The target, an anti-sigma factor antagonist family protein from unclassified Candidatus Sulfopaludibacter: MSNTTITRKDHQAIVQPAGDVVAAQVPELRSALRGAIAEGAREMTLDFSRVRMVDSTGLGLLISAHNSVRKAGGCLSVIHASREILELFQSMRIHQHFSVAGDPAEER

The starting design, an 84-residue minibinder: MSEEELEEEIERLLENEEDADLMISILVDILRDQGYDVDDLDREDLRELVRKFRIGFNKSLPKSEEELIETIVRAFEEVKRERQ

Computed backbone of the complex, before any changes:
Amino acid sequence: MSNTTITRKDHQAIVQPAGDVVAAQVPELRSALRGAIAEGAREMTLDFSRVRMVDSTGLGLLISAHNSVRKAGGCLSVIHASREILELFQSMRIHQHFSVAGDPAEER
Amino acid sequence: MSEEELEEEIERLLENEEDADLMISILVDILRDQGYDVDDLDREDLRELVRKFRIGFNKSLPKSEEELIETIVRAFEEVKRERQ
């Protein structure tokens, strides 16, 4: 029943995808992120607590979201990434472009 | 997602110059770190590299740095082969 969760406060938005960031979820997630930016969000945090996998369409969305937020004068970050996703993003050097953090337990 | 839907999402990224540039830079940096010479690839070759990487990524779903590198290298080799 639930989809992407968005919490807004001033220029901050916390967006939590309901599941994996893959092709099936990308259109809805793109729309949610675009809407938050249009409403004034500049500090965009993606909460990956429920995300176990990101495919290449998901990677493309993250790149696009990062650039869109940066062009609006803000920044994108990812929190609660699983160990597998954190390792993927580190291997692709995504952490050099925007912040990616895991849970303390997952980082071990 | 169907192959047609994947192609649409790939082209959506490539239509935005900054998005394409960032994806290209990621792949090129990794290829150079692995010792590959990418200097003979022009802009269209680099865009094709992105296409082949994204398709290959979804087929292999790499789970390690080594598998990710293999996916990127395979895409690079396909681009070079098709140019010649």

The site on the target combined a hydrophobic helical surface, formed by Leu59, Gly60, Ile63, Leu88 and Met92, with a loop running from Met53 through Asp55 into a helix at Ser56. Polar and charged target residues, including Arg30, Asn67 and Arg93, bordered it. All structures and outcomes described here were computed, and none was measured.

The first variant carried Leu68Phe in the binder's fourth helix, where leucine lay against target Leu88, Ser91 and Met92. Prediction placed it below the starting design, which remained the working design. Phenylalanine kept the same neighbours, while binder Phe53 lost contact with target Met92. The larger ring may have fitted this space less well.

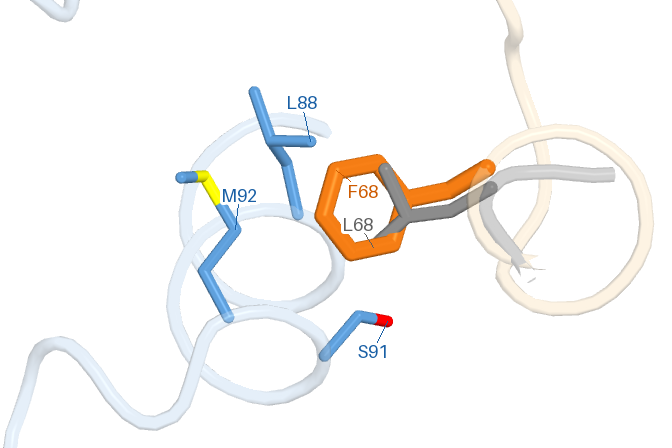
Leu68Phe beside target Leu88, Ser91 and Met92, with the old side chain gray, the new one orange and target residues blue. Here and below, any dashes link polar atoms that lie close in one sampled model; the text counts only contacts that most of the models share.

Glu18Gln/Leu22Ser/Met23Val/Ile30Ser altered the second helix. Glu18 had bonded to target Asn67 and Arg70, Leu22 and Met23 had shared target Ile63, and Ile30 had grazed the target around Met92. Predicted binding worsened greatly. No reliable bound arrangement emerged. Shrinking three hydrophobic side chains and removing a salt bridge were plausible causes, but could not be separated.

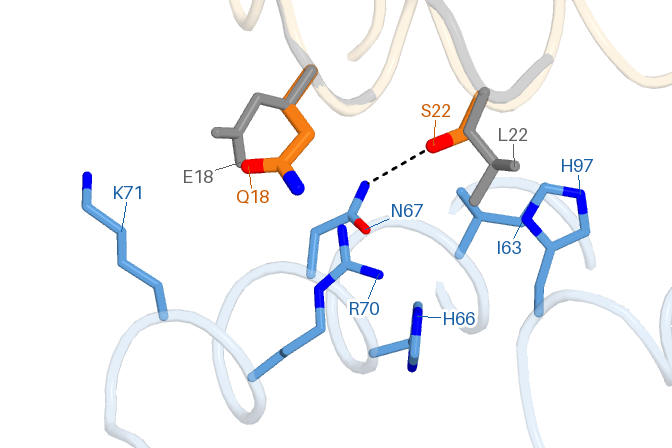
Glu18Gln and Leu22Ser with target Ile63, Asn67, Arg70 and His97.

Met23Phe changed only the methionine resting on target Ile63. Modelling suggested that the binder gained affinity, and this variant became the working design. Phenylalanine still met Ile63, while binder Asp19 ceased to. With no new partner to explain the gain, one inference was that a broad, rigid ring covered this patch better than a flexible chain.

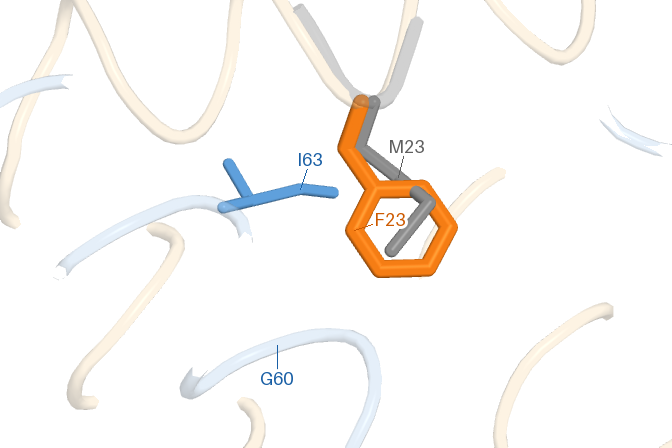
Met23Phe beside target Gly60 and Ile63.

In Glu5Asp/Leu13Val/Asp19Lys/Glu65Ala, the original residues had respectively brushed target Ala23, covered Gly60, hydrogen-bonded to Ser64 and Asn67, and leaned on Ser91. Binding was expected to decrease sharply relative to the working design. The binder could not be placed with confidence. Reversing the charge of a hydrogen-bonding aspartate may have contributed, as may shortening the leucine.

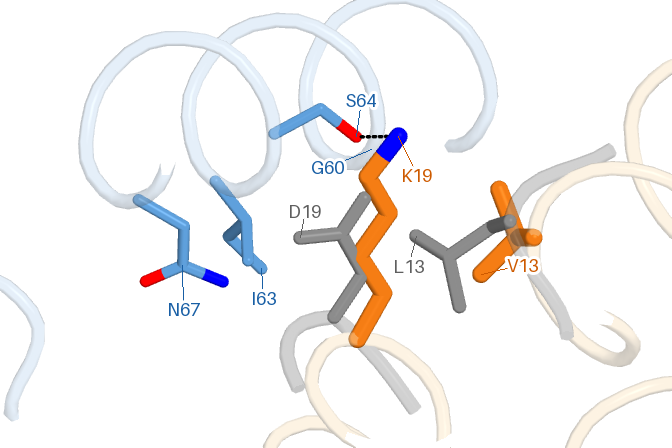
Asp19Lys and Leu13Val with target Gly60, Ile63, Ser64 and Asn67.

Gln34Glu added a negative charge at a second-helix position with no persistent target contact. As far as predicted binding went, the mutation was about neutral, and it was not kept. Glutamate found no lasting partner either, which probably explained the indifference.

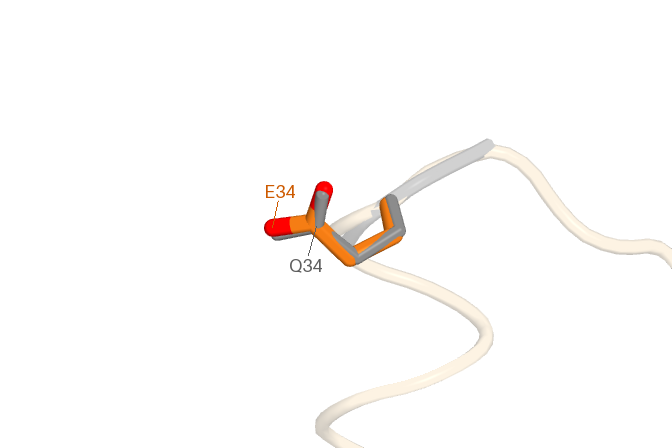
Gln34Glu, with no target residue near enough to draw.

Glu65Phe replaced a fourth-helix glutamate lying against target Ser91. The calculation placed it below the working design. The ring touched the same serine and nothing new, so it seemed to add hydrophobic bulk where the target offered only a small polar partner.

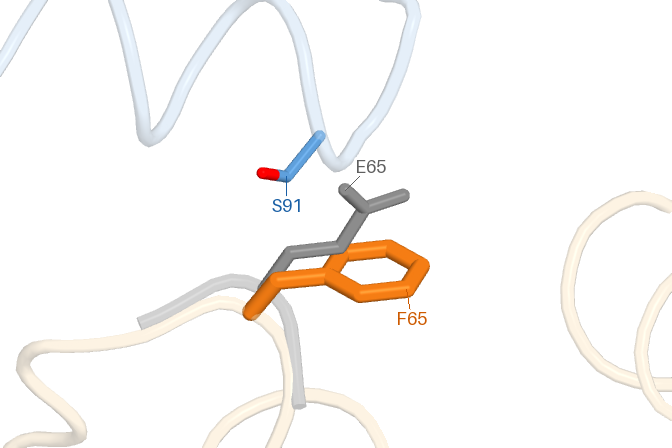
Glu65Phe beside target Ser91.

Next came Arg12Ser/Glu18Phe/Ile30Glu/Asn58Leu. In the working design, Arg12 sat near target Arg30, Glu18 bonded to target Asn67 and Lys71, Ile30 touched target Met92 and Arg93, and Asn58 hydrogen-bonded to target Ser56. Modelled binding worsened severely, and no dependable complex was obtained. Leucine lacked asparagine's hydrogen-bonding amide and phenylalanine could form no salt bridge, losses that may have outweighed any relief of repulsion between the arginines.

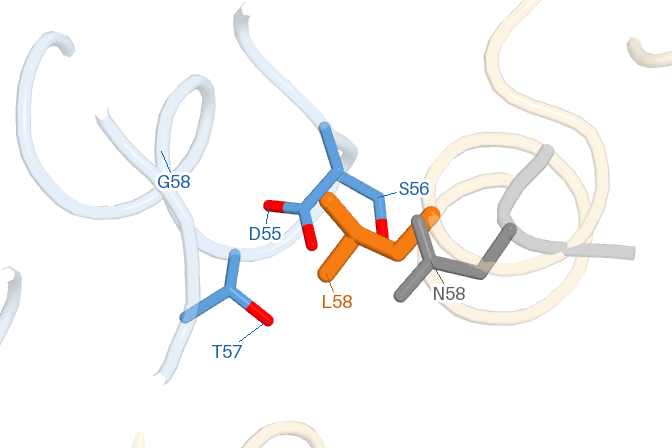
Asn58Leu, laid onto the earlier design's pose, with target Asp55, Ser56, Thr57 and Gly58.

Glu9Arg/Ile26Glu/Phe57Val/Asn58His spanned three helices. Glu9 had paired with target Arg30, Ile26 had met target Met92 and His97, and Phe57 and Asn58 had both lain against target Asp55 and Ser56. Modelling suggested that the binder lost much of its affinity. Its placement was too uncertain to read contacts from, although facing arginine with arginine and putting a carboxylate on a hydrophobic patch were both likely liabilities.

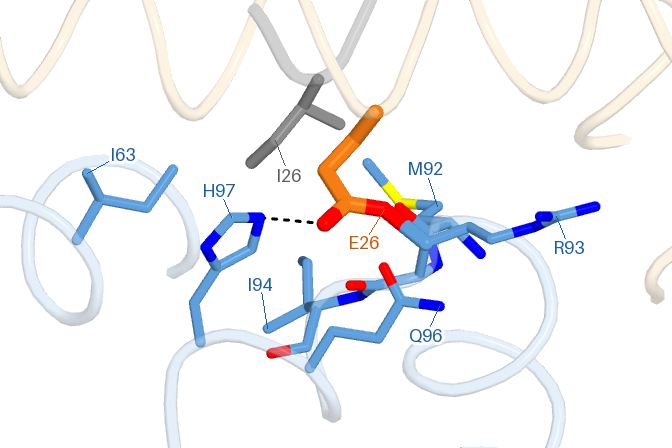
Ile26Glu among target Ile63, Met92, Ile94 and His97.

Glu18Asp/Ile30Pro/Phe57Tyr/Ser64Thr followed. Glu18 had engaged target Asn67 and Lys71, Ile30 target Met92 and Arg93, and Phe57 target Asp55, Ser56, Leu59 and Leu88; binder Ser64 had no stable partner. Binding was expected to increase, and all four mutations joined Phe23 in the working design.

Asp18 preserved the glutamate's interactions, while Pro30 and Thr64 only skimmed the target. Tyr57 gave up target Leu59 and Leu88 but hydrogen-bonded to the backbone of target Val54. Elsewhere, binder Phe23 spread onto target Leu59 and Gly60, and binder Ile26 reached target Ile94. Either the new bond or a better seating of the second helix could have helped, but this variant alone could not assign credit.

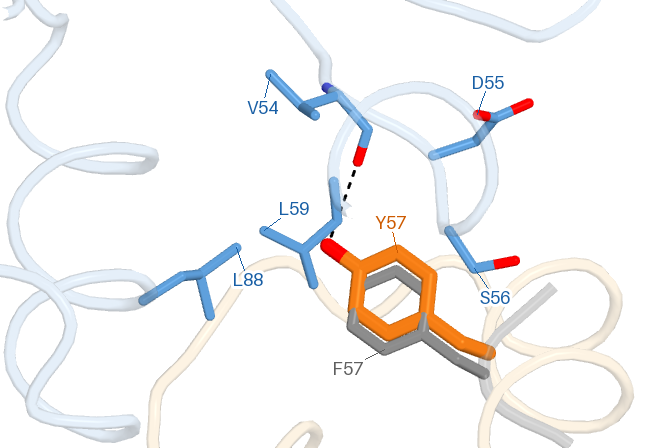
Phe57Tyr with target Val54, Asp55, Ser56, Leu59 and Leu88.

Arg54Ile replaced a third-helix arginine that hydrogen-bonded to target Ser56 through both its backbone and its side chain. For predicted binding, the mutation was detrimental. Isoleucine kept the packing and the bond from its own backbone, but the bond to the serine's backbone disappeared. A nonpolar side chain apparently could not substitute for that donor.

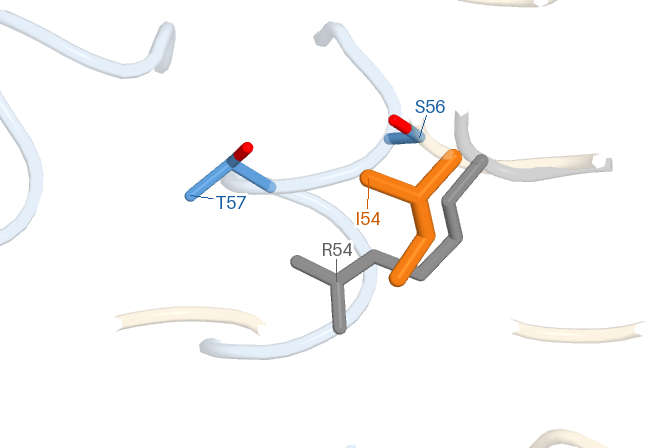
Arg54Ile beside target Ser56 and Thr57.

Pro30Ile restored the original residue where proline lightly touched target Ser91 and Met92. Prediction put it below the working design. Isoleucine regained target Met92 and Arg93, but binder Phe23 withdrew from target Leu59 and Gly60, and binder Ile26 from target Ile94. This reversal isolated a contribution from proline. Although usually disruptive in helices, here it may have adjusted the backbone so that other side chains sat better.

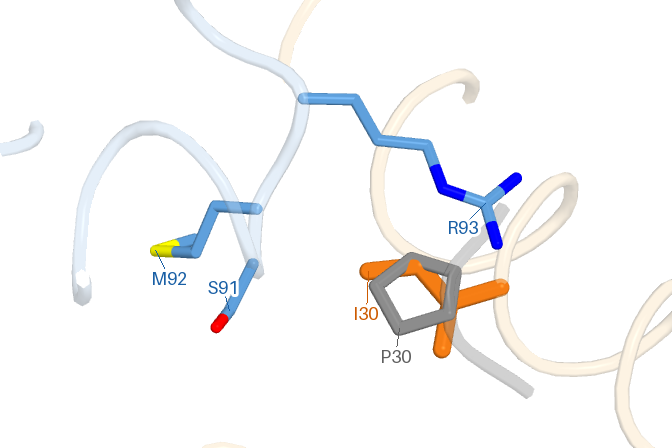
Pro30Ile with target Ser91, Met92 and Arg93.

In Met1Phe/Leu13Val/Leu22Lys/Arg54Phe, the old residues had contacted, in order, target Ala23, Gly60, the Ile63 and His97 pair, and Ser56. Computed binding worsened greatly. Phe1 stayed on target Ala23 and Lys22 gained a hydrogen bond to target His97, but Val13 scarcely reached the glycine and Phe54 made no hydrogen bonds to the serine. Those losses, along with a charge beside target Ile63, probably outweighed the new bond.

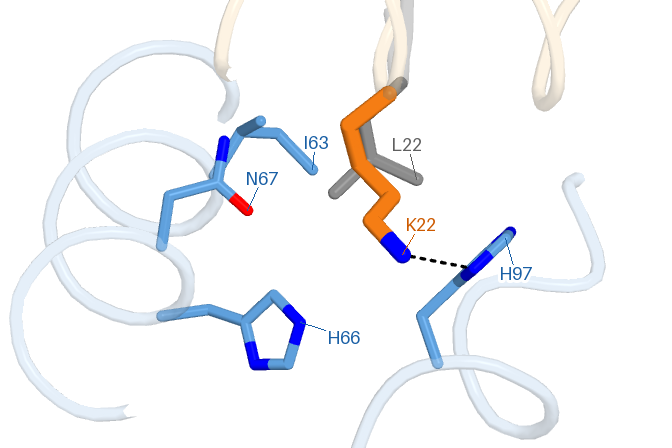
Leu22Lys among target Ile63, His66, Asn67 and His97.

Ile26Met/Asp29Tyr/Arg54Leu/Tyr57Leu involved two patches. Ile26 had rested on target Met92 and Ile94, with Asp29 just reaching target Arg93, while Arg54 and Tyr57 had bonded to the target backbone at Ser56 and Val54. Modelling suggested a large loss of affinity. Met26 retained its partners and Tyr29 settled against the target arginine, but neither leucine bonded to the target backbone, and binder Asn58 lost its bonds to Ser56 too. Disruption of this polar network seemed the likeliest cause.

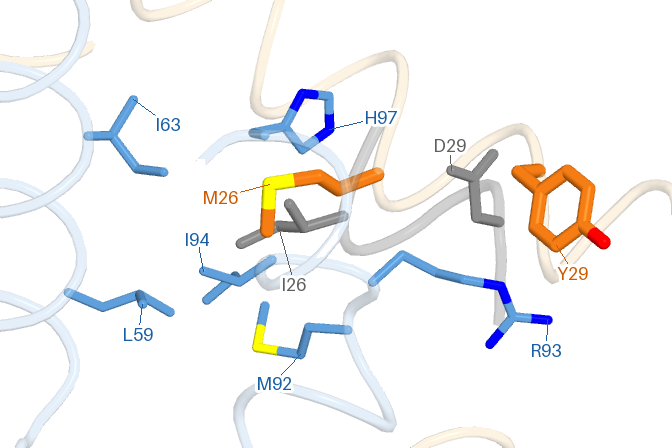
Ile26Met and Asp29Tyr with target Met92, Arg93, Ile94 and their neighbours.

Leu6Asn/Glu9Gln/Asp18Asn/Ile26Tyr came next. Leu6 had grazed target Ser56 and Thr57, Glu9 and Asp18 had formed salt bridges with target Arg30 and Lys71, and Ile26 had covered target Met92 and Ile94. Binding was expected to fall steeply. Asn6, Gln9 and Tyr26 made hydrogen bonds to target Thr57, Arg30 and His97 respectively, yet both salt bridges were gone. The new bonds may have been poor substitutes for charge pairing, or the tyrosine may have crowded its patch.

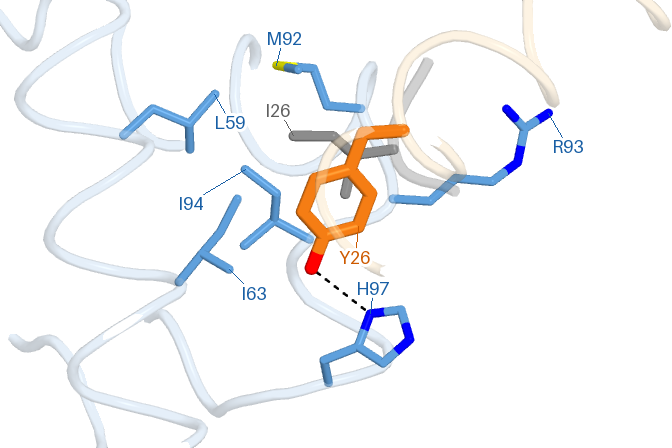
Ile26Tyr among target Ile63, Met92, Ile94 and His97.

Tyr57Leu, on its own, replaced the ring that lay over target Asp55 and Ser56 and bonded to target Val54. In the prediction, it was strongly detrimental. Leucine only brushed the serine, and binder Arg54 and Asn58 both lost their bonds to that residue's backbone. Binder Leu61 gained contacts along the same stretch without making up the loss. Tyrosine therefore appeared to support its neighbours' interactions as well as its own.

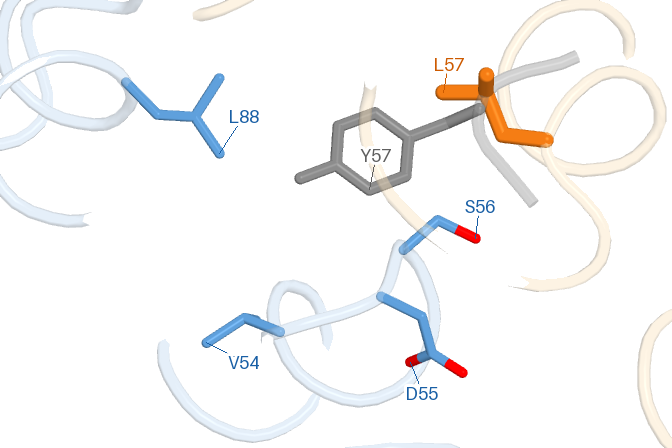
Tyr57Leu with target Val54, Asp55, Ser56 and Leu88.

In Met1Ile/Glu9Asn/Pro30Arg/Thr64Phe, Met1 had touched target Ala23 and Glu9 had paired with target Arg30, while Pro30 and Thr64 had made only glancing contacts. The calculation placed the variant far below the working design. Asn9 bonded to the backbone of target Ala23 but lacked the salt bridge, and the new arginine bonded to the backbone of target Ser91 while approaching the like-charged target Arg93. Binder Arg54 also lost its hydrogen bonds to target Ser56. Poorer charge matching plausibly contributed.

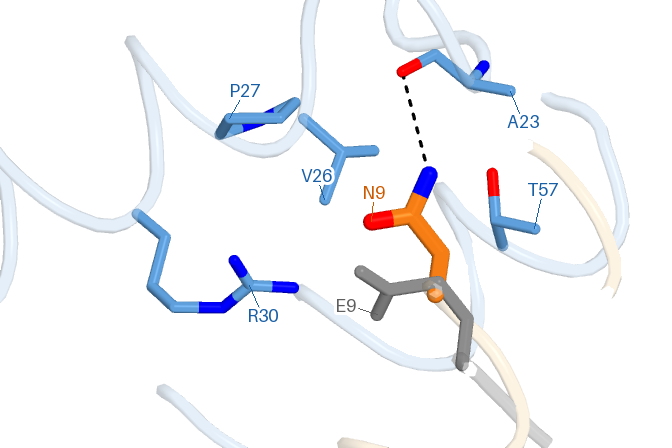
Glu9Asn with target Ala23, Val26, Arg30 and Thr57.

Met1Phe/Asp29Glu/Tyr57Phe/Leu61Pro changed residues that had respectively touched target Ala23, skimmed Arg93, bonded to Val54 and rested on Met53. Predicted binding worsened. Phe1 added target Ala24, Glu29 leaned on target Arg93, and Pro61 kept its partner. Phe57 still covered target Asp55 and Ser56 but lacked the bond to Val54, and binder Arg54 and Asn58 lost their bonds to the serine's backbone. The missing hydroxyl was a reasonable suspect, though proline could also have reshaped the binder's loop.

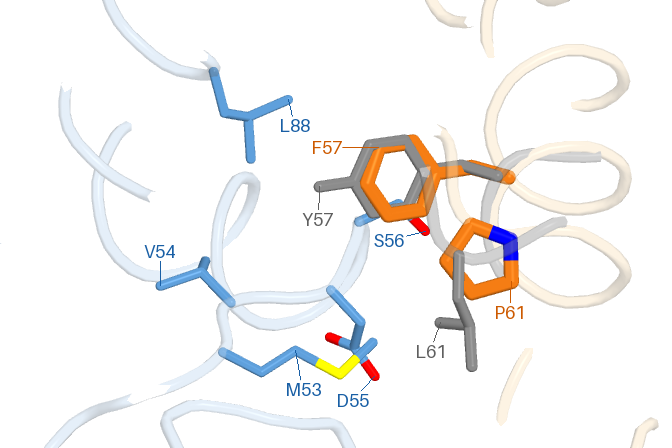
Tyr57Phe and Leu61Pro with target Met53, Val54, Asp55 and Ser56.

The best design overall carried Glu18Asp/Met23Phe/Ile30Pro/Phe57Tyr/Ser64Thr. Its interface was modelled with confidence, and it was predicted to bind far better than the starting design.

Its sequence: MSEEELEEEIERLLENEDDADLFISILVDPLRDQGYDVDDLDREDLRELVRKFRIGYNKSLPKTEEELIETIVRAFEEVKRERQ

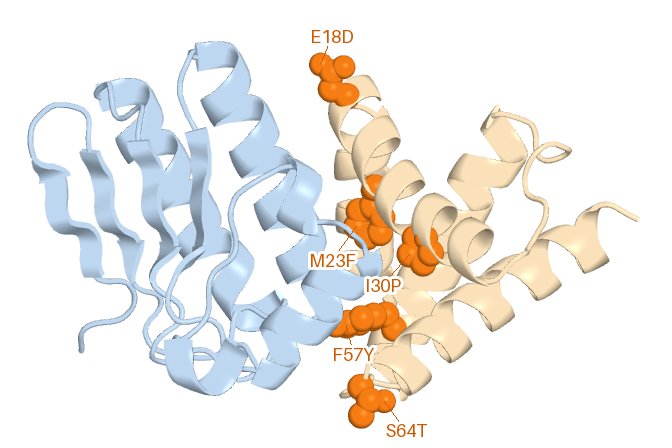
The whole final complex, with the target pale blue, the binder pale orange and side chains that differ from the start as orange spheres.

Taken together, the predictions favored a hydrophobic face on the binder's second helix: an aromatic Phe23 over target Leu59, Gly60 and Ile63, flanked by aliphatic Leu22 and Ile26, with Pro30 apparently helping to seat it. On the third helix they favored Arg54, Tyr57 and Asn58, whose side chains could hydrogen-bond to the target backbone at Val54 and Ser56. Around the edge, acidic residues at binder positions 9, 18 and 33 matched target Arg30, Lys71 and Arg93. Single mutations supported the choices at binder positions 23, 30, 54 and 57, whereas the others rested on combined mutations or on contacts alone.

The predictions disfavored aliphatic replacements at binder positions 54 and 57, and phenylalanine in place of Glu65 or Leu68. Less directly, they argued against removing the edge salt bridges or putting charges on the hydrophobic face. New contacts elsewhere did not rescue variants that gave up these interactions.